# Side-chain changes in a minibinder against an archaeal ArnR1-like protein

The target is an ArnR1-like winged helix-turn-helix domain-containing protein from Archaea, and the sequence used may be a single domain of it.

Target sequence: MERPDLYVLARFLDKLYHDGPRMKKTNLQLRVGLNYPRFIEYLDWLVSHGFVEKIVEEGTELYSLSTQGLDAYRHLVVWIRETMKGMRI

Starting minibinder, 72 residues: SDESFKDLIKELKKKEKEVKKKIKDKKERKKELRKLAIDAGKKMQELLWSDDSFDPEDFLELLSLANEIYSQ

The two are predicted to dock like this:
Amino acid sequence: MERPDLYVLARFLDKLYHDGPRMKKTNLQLRVGLNYPRFIEYLDWLVSHGFVEKIVEEGTELYSLSTQGLDAYRHLVVWIRETMKGMRI
Amino acid sequence: SDESFKDLIKELKKKEKEVKKKIKDKKERKKELRKLAIDAGKKMQELLWSDDSFDPEDFLELLSLANEIYSQ
Repeated sequence: MERPDLYVLARFLDKLYHDGPRMKKTNLQLRVGLNYPRFIEYLDWLVSHGFVEKIVEEGTELYSLSTQGLDAYRHLVVWIRETMKGMRI
Repeated sequence: SDESFKDLIKELKKKEKEVKKKIKDKKERKKELRKLAIDAGKKMQELLWSDDSFDPEDFLELLSLANEIYSQ
């Protein structure tokens, strides 16, 4: 992923925090509101850097915040709300 | 450039100390510390675009530091 946006990353973490754990891929995509190519770029980035865990159960991909992802959520979302309000992705 | 999350952490800590030494008025000091935290966020975004050696632990440390400074 060439140019990750902090607001988009925060949106993934926020949805996984509130609607997770164990979100289906398609549900997560719907909740973050990205087209599939962009959605997959961000999801792969989050998994590869250890913020999101992928679990495959009965052929279904499920996604949850890792310990690092929860830590990132707690810091990133609060910081965005307090310091960078009004920016939208 | 040689900017990294580690370099930003060092720079932010240095600027925080300078603000606390130079500005004694609590309201003005808090205002300046908040500006530092906001500036750190802008630089963090730029590093994500250009940083080939992303380290999740450094990223989280920078975020934690910025939140601490902002909340003072």

The site on the target includes an N-terminal stretch (R3 to L6), an aromatic patch (W45, H49 and F51) and a helical face running from Q68 to T83. The binder meets it with helix 2, helix 3 and the loop between them. All structures and outcomes here are computed rather than measured, so real binding may differ.

Each variant is built on, and compared with, the best design so far, called the reference. Mutations always refer to the binder, and target residues are identified as such.

## Helix 3 and the contacts around the target's N-terminus

L60F+Y70F is expected to be a much weaker binder than the starting design. In the reference, L60 lies against target Q68, D71 and A72, while Y70 touches target E82 and T83 and hydrogen-bonds to the E82 backbone. Phenylalanine adds bulk at 60 and removes the hydroxyl at 70, but the variant cannot be placed reliably, so either could be responsible.

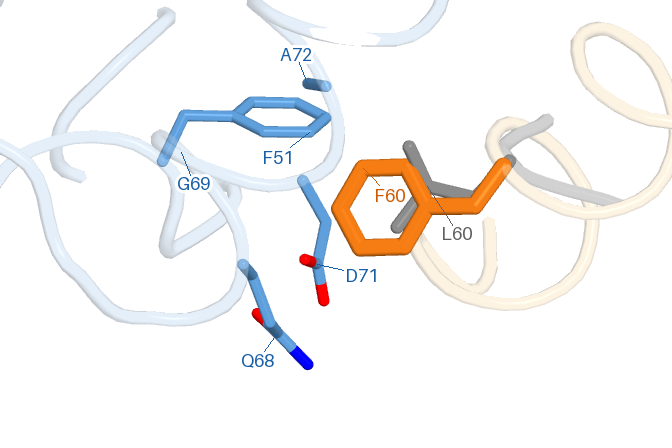
L60F near target Q68, D71 and A72, with the old side chain in gray, the new one in orange and target residues in blue. In every panel, a dashed line is a polar contact in that particular model; the description keeps to bonds found in a majority of the models.

F54V+Y70W underperforms in silico. The binder's loop residue F54 rests on target W45, H49 and F51, a patch that valine is probably too short to span. The variant's binding geometry is uncertain, and the effect of tryptophan at 70 cannot be separated out.

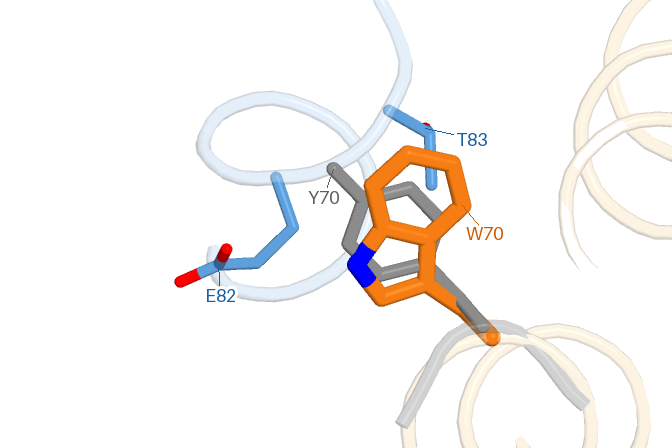
Y70W beside target E82 and T83.

With W49Y+S64H, predicted binding is much weaker. Binder W49 covers target R3 and P4 and hydrogen-bonds to the P4 backbone, while S64 sits against target H75. No dependable arrangement emerges, though tyrosine may fit the N-terminal stretch less well, or histidine may crowd its target neighbor.

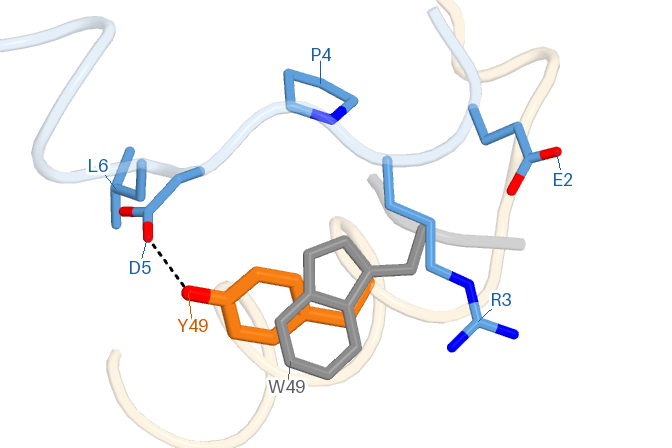
W49Y alongside target residues E2 to L6.

Q45R+F59W is predicted to destabilize the complex greatly. Binder Q45 hydrogen-bonds to the backbone of target P4 and L6, and F59 contacts target L6 and F51. Both replacements are larger and might overfill the space around target L6, although their contacts are unresolved.

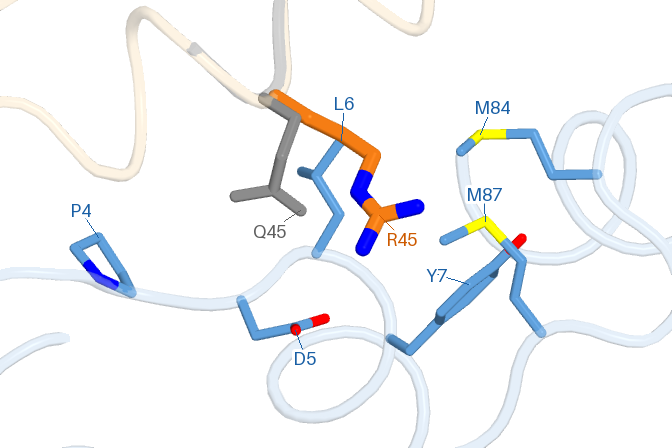
Q45R, laid onto the earlier design's pose, near target P4, D5, L6 and Y7.

L63M alone is expected to give a weaker binder. The original leucine nestles against target H75, L76 and W79. Since nothing else changes, the loss belongs to this mutation. A branched side chain may suit the spot better than flexible methionine, but there is no trustworthy complex to confirm it.

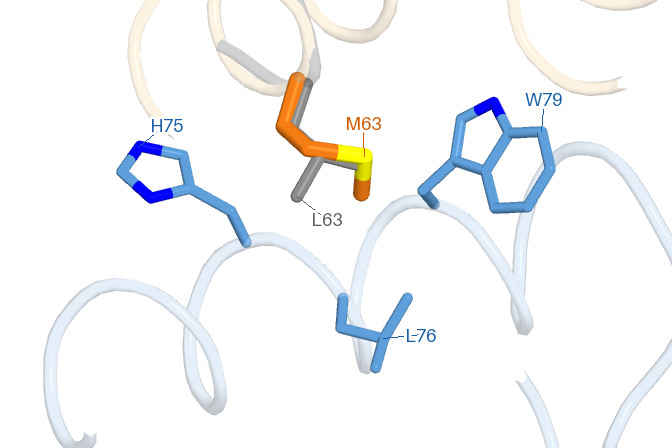
L63M facing target H75, L76 and W79.

## The binder's loop and its flanking helices

Predicted binding is weaker for F54V+E57D. Of the target's aromatic patch, valine reaches only H49, and binder M44 also loses contact with target W79. D57 forms a hydrogen bond to target Q68, which E57 only grazes, but this apparently does not repay the lost packing.

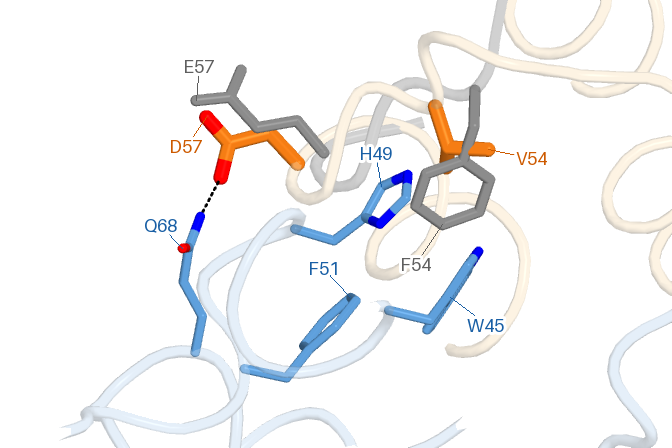
F54V+E57D with target W45, H49, F51 and Q68.

I38Y+E57W underperforms by a wide margin in silico. Binder I38 leans on target T83, whereas E57 lies at the edge of the interface by target Q68. Two large aromatic rings may be hard to accommodate, but the variant's placement is too uncertain to tell.

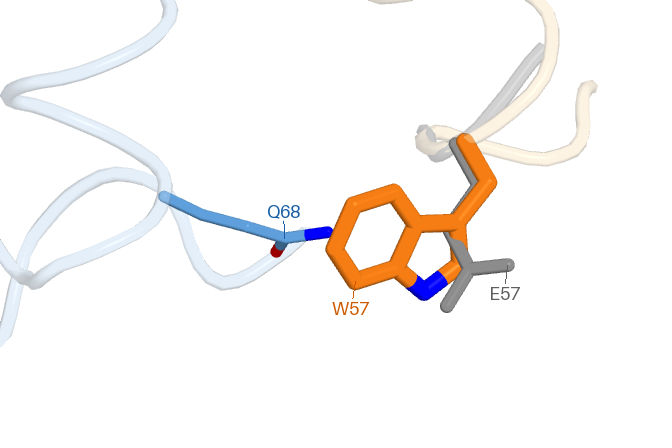
E57W, laid onto the earlier design's pose, next to target Q68.

F54V+E57Q is predicted to destabilize the complex. Its new contacts cannot be assigned with confidence. F54V has now lost ground with three different partner mutations, which points to removal of the ring from the target's aromatic patch as a shared cause, without isolating it.

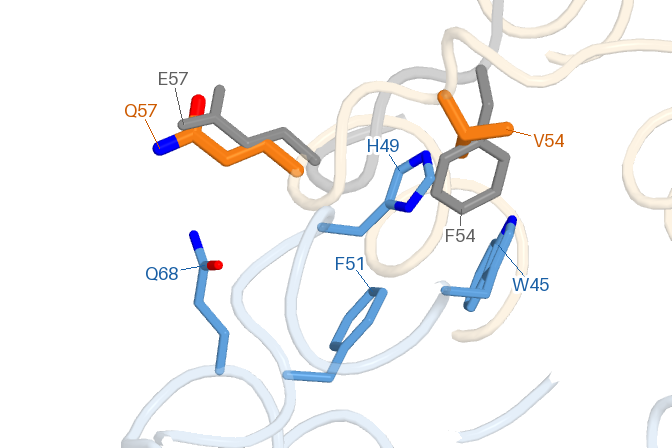
F54V+E57Q with target W45, H49, F51 and Q68.

A40L+P56Y is expected to be a far weaker binder. Binder A40 has no consistent target contact, while P56, at the start of helix 3, touches target H49 and F51. With no reliable structure, the possibilities include leucine disturbing the binder's own packing and tyrosine disrupting a turn that proline keeps compact.

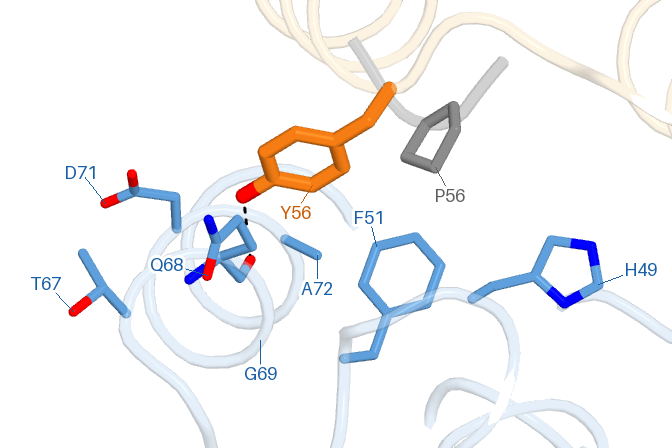
P56Y near target H49, F51 and Q68.

A37S+M44L outperforms the starting design in silico and becomes the reference. A37 scarcely reaches target W79, whereas serine adds a hydroxyl and hydrogen-bonds to it. At 44, methionine's contact with target W79 gives way to leucine's contact with target L6. Elsewhere, binder D52 gains a hydrogen bond to target W45, and F54 loses target F51. The polar bonds and the leucine pairing could both contribute.

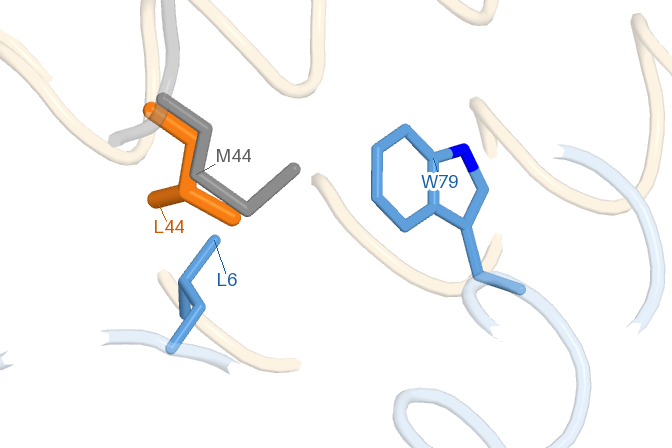
M44L with target L6 and W79.

For F54Y+S64E, predicted binding is far weaker than for this new reference. Y54 still meets target W45 and H49, and E64 still meets target H75, so the direct contacts do not explain the drop. Binder L60 gains target F51, but D52 loses its hydrogen bonds to target W45 and H49, which may signal a displaced loop.

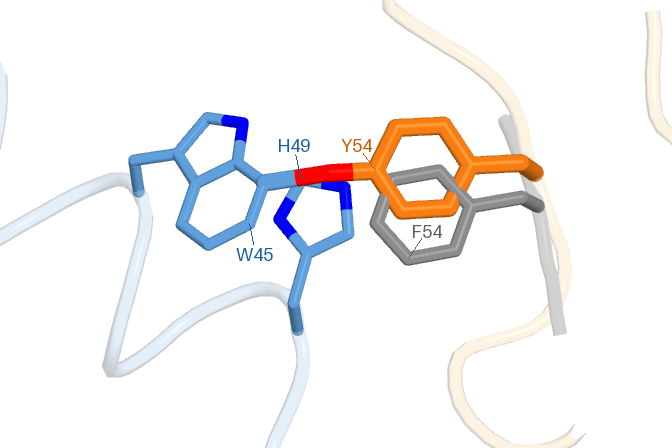
F54Y against target W45 and H49.

L48Q+P56I is predicted to destabilize the complex severely. In the reference, L48 contacts target W45 and P56 contacts target F51. Glutamine brings a polar amide to a hydrophobic contact, and isoleucine removes proline's backbone constraint. Either might loosen the fit, though the variant has no well-defined bound position.

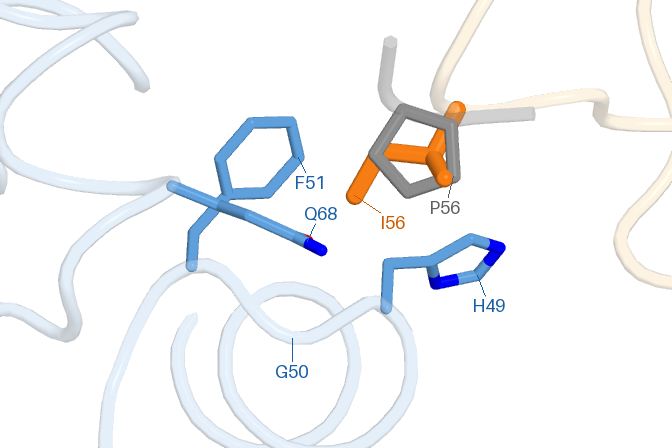
P56I near target H49, G50, F51 and Q68.

## The target's H75–W79 face and N-terminal stretch

A66M is expected to be a stronger binder and is carried forward. Alanine only brushes target W79 in the reference, whereas the longer methionine settles against it. The gain belongs to this single mutation and probably reflects better burial of the tryptophan. It comes even though binder Q45 stops packing against target L6 and D52 loses its bond to target W45.

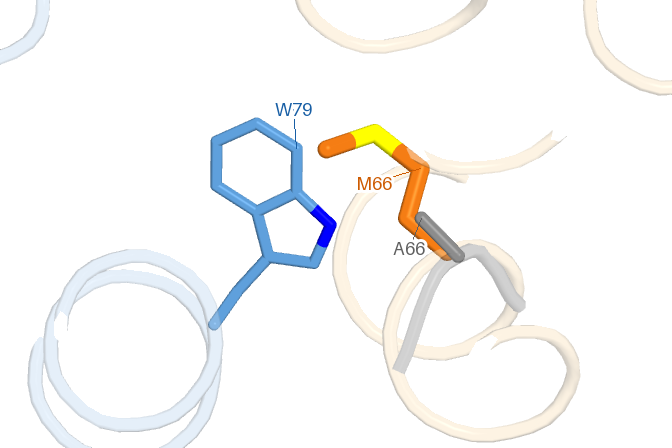
A66M beside target W79.

W49D+L63I+N67H+Y70W is predicted to stabilize the complex, and all four mutations enter the reference. D49 gives up tryptophan's contacts with target P4 and forms a salt bridge with the positively charged target R3. I63 keeps target H75 and L76 and adds A72.

Where N67 bonded to the backbone of target H75 and W79, H67 hydrogen-bonds to H75 and lies against H75 and V78. W70 retains tyrosine's contacts with target E82 and T83, including a hydrogen bond to E82, and binder Q45 regains its packing against target L6. No single mutation can take the credit, but Y70W, earlier part of a losing pair, is evidently tolerated in this setting.

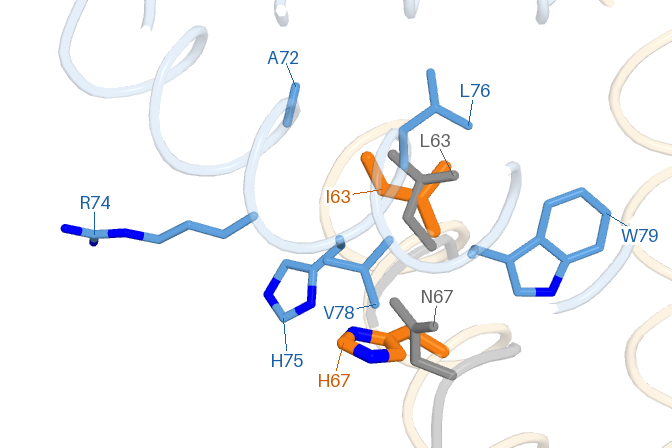
N67H and L63I with target A72, H75, L76, V78 and W79.

L44I+Q45Y+E57H+S64L underperforms heavily in silico. In the reference, L44 and Q45 both touch target L6, Q45 bonds to the target backbone, E57 bonds to target Q68, and S64 contacts target H75. Losing the glutamine amide is a plausible cause, but four mutations and an unresolved geometry leave the question open.

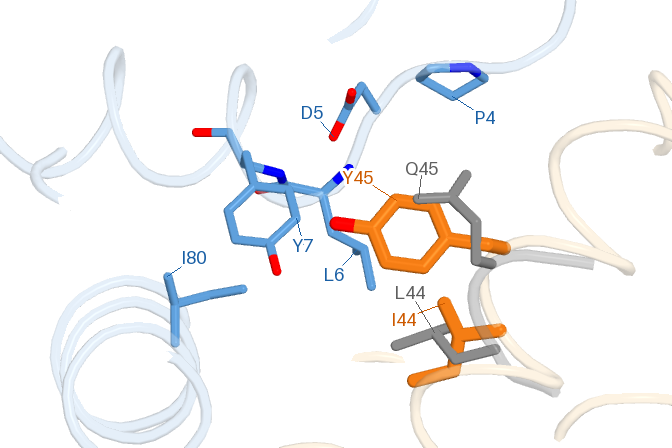
Q45Y and L44I, laid onto the earlier design's pose, near target P4, D5, L6 and Y7.

Predicted binding is stronger with A40G+S64A, which becomes the reference. Position 40 still has no lasting target contact, and alanine touches target H75 as serine did. Nearby, binder F54 regains target F51 and P56 gains target H49, while hydrogen bonds from binder D52 to target H49 and from binder E57 to target Q68 disappear. The mutated residues' own contacts do not explain the gain, though smaller side chains may let the loop seat better.

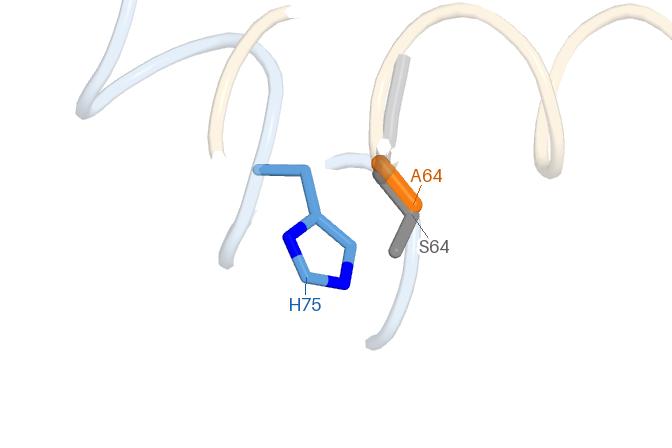
S64A next to target H75.

A64S+H67E is expected to be a weaker binder. The restored serine keeps the contact with target H75. Glutamate at 67 touches target W79 but loses histidine's hydrogen bond to target H75 and its packing against H75 and V78. That loss seems the likelier cause, although reversing S64A may also matter.

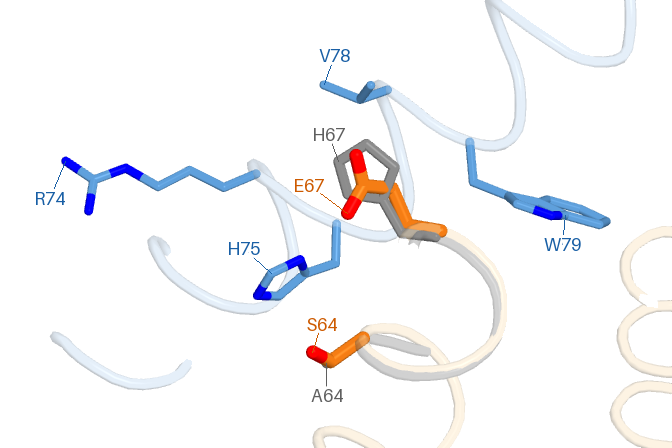
H67E and A64S with target R74, H75, V78 and W79.

Q45M+F59V is predicted to destabilize the complex substantially. Methionine cannot reproduce glutamine's side-chain hydrogen bonds to the backbone of target P4 and L6, and valine is probably too small to bridge target L6 and F51 as F59 does. Both explanations are inferences, since the variant finds no convincing position on the target.

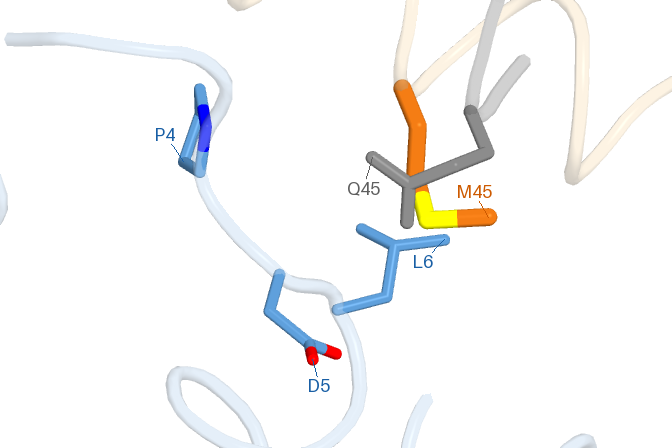
Q45M near target P4, D5 and L6.

## The interface as a whole

The best design is the reference established by A40G+S64A. Relative to the start it carries A37S+A40G+M44L+W49D+L63I+S64A+A66M+N67H+Y70W. It is expected to be a much stronger binder than the starting design, and its interface is predicted with confidence.

Final sequence: SDESFKDLIKELKKKEKEVKKKIKDKKERKKELRKLSIDGGKKLQELLDSDDSFDPEDFLELIALMHEIWSQ

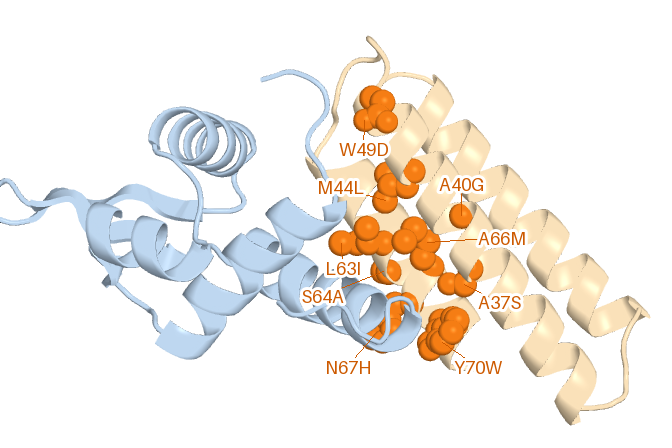
The whole final complex, with the target in pale blue, the binder in pale orange and side chains that differ from the start as orange spheres.

The predictions favor a hydrophobic center with polar contacts around it. At the target's N-terminal stretch, binder L44, L48 and F59 surround target L6, Q45 supplies an amide for the target backbone, and D49 sits at target R3. In the final model that last contact consists of packing and a backbone hydrogen bond, so the earlier salt bridge should not be assumed to persist. The target's aromatic patch is served by a phenylalanine at binder position 54, proline at 56 and leucine at 60.

Along the target helix, the favored binder residues are a branched aliphatic at 63, a small side chain at 64 and histidine at 67, all beside target H75. Target W79 takes a hydrogen bond from binder S37 and hydrophobic cover from M66, while binder I38 and W70 cover the end of the site around target T83.

The predictions argue directly against methionine at 63. They also disfavor variants with valine or tyrosine at 54, larger residues at 64, or replacements for Q45, P56 or F59, although these mutations appear only in combinations and their individual costs remain uncertain.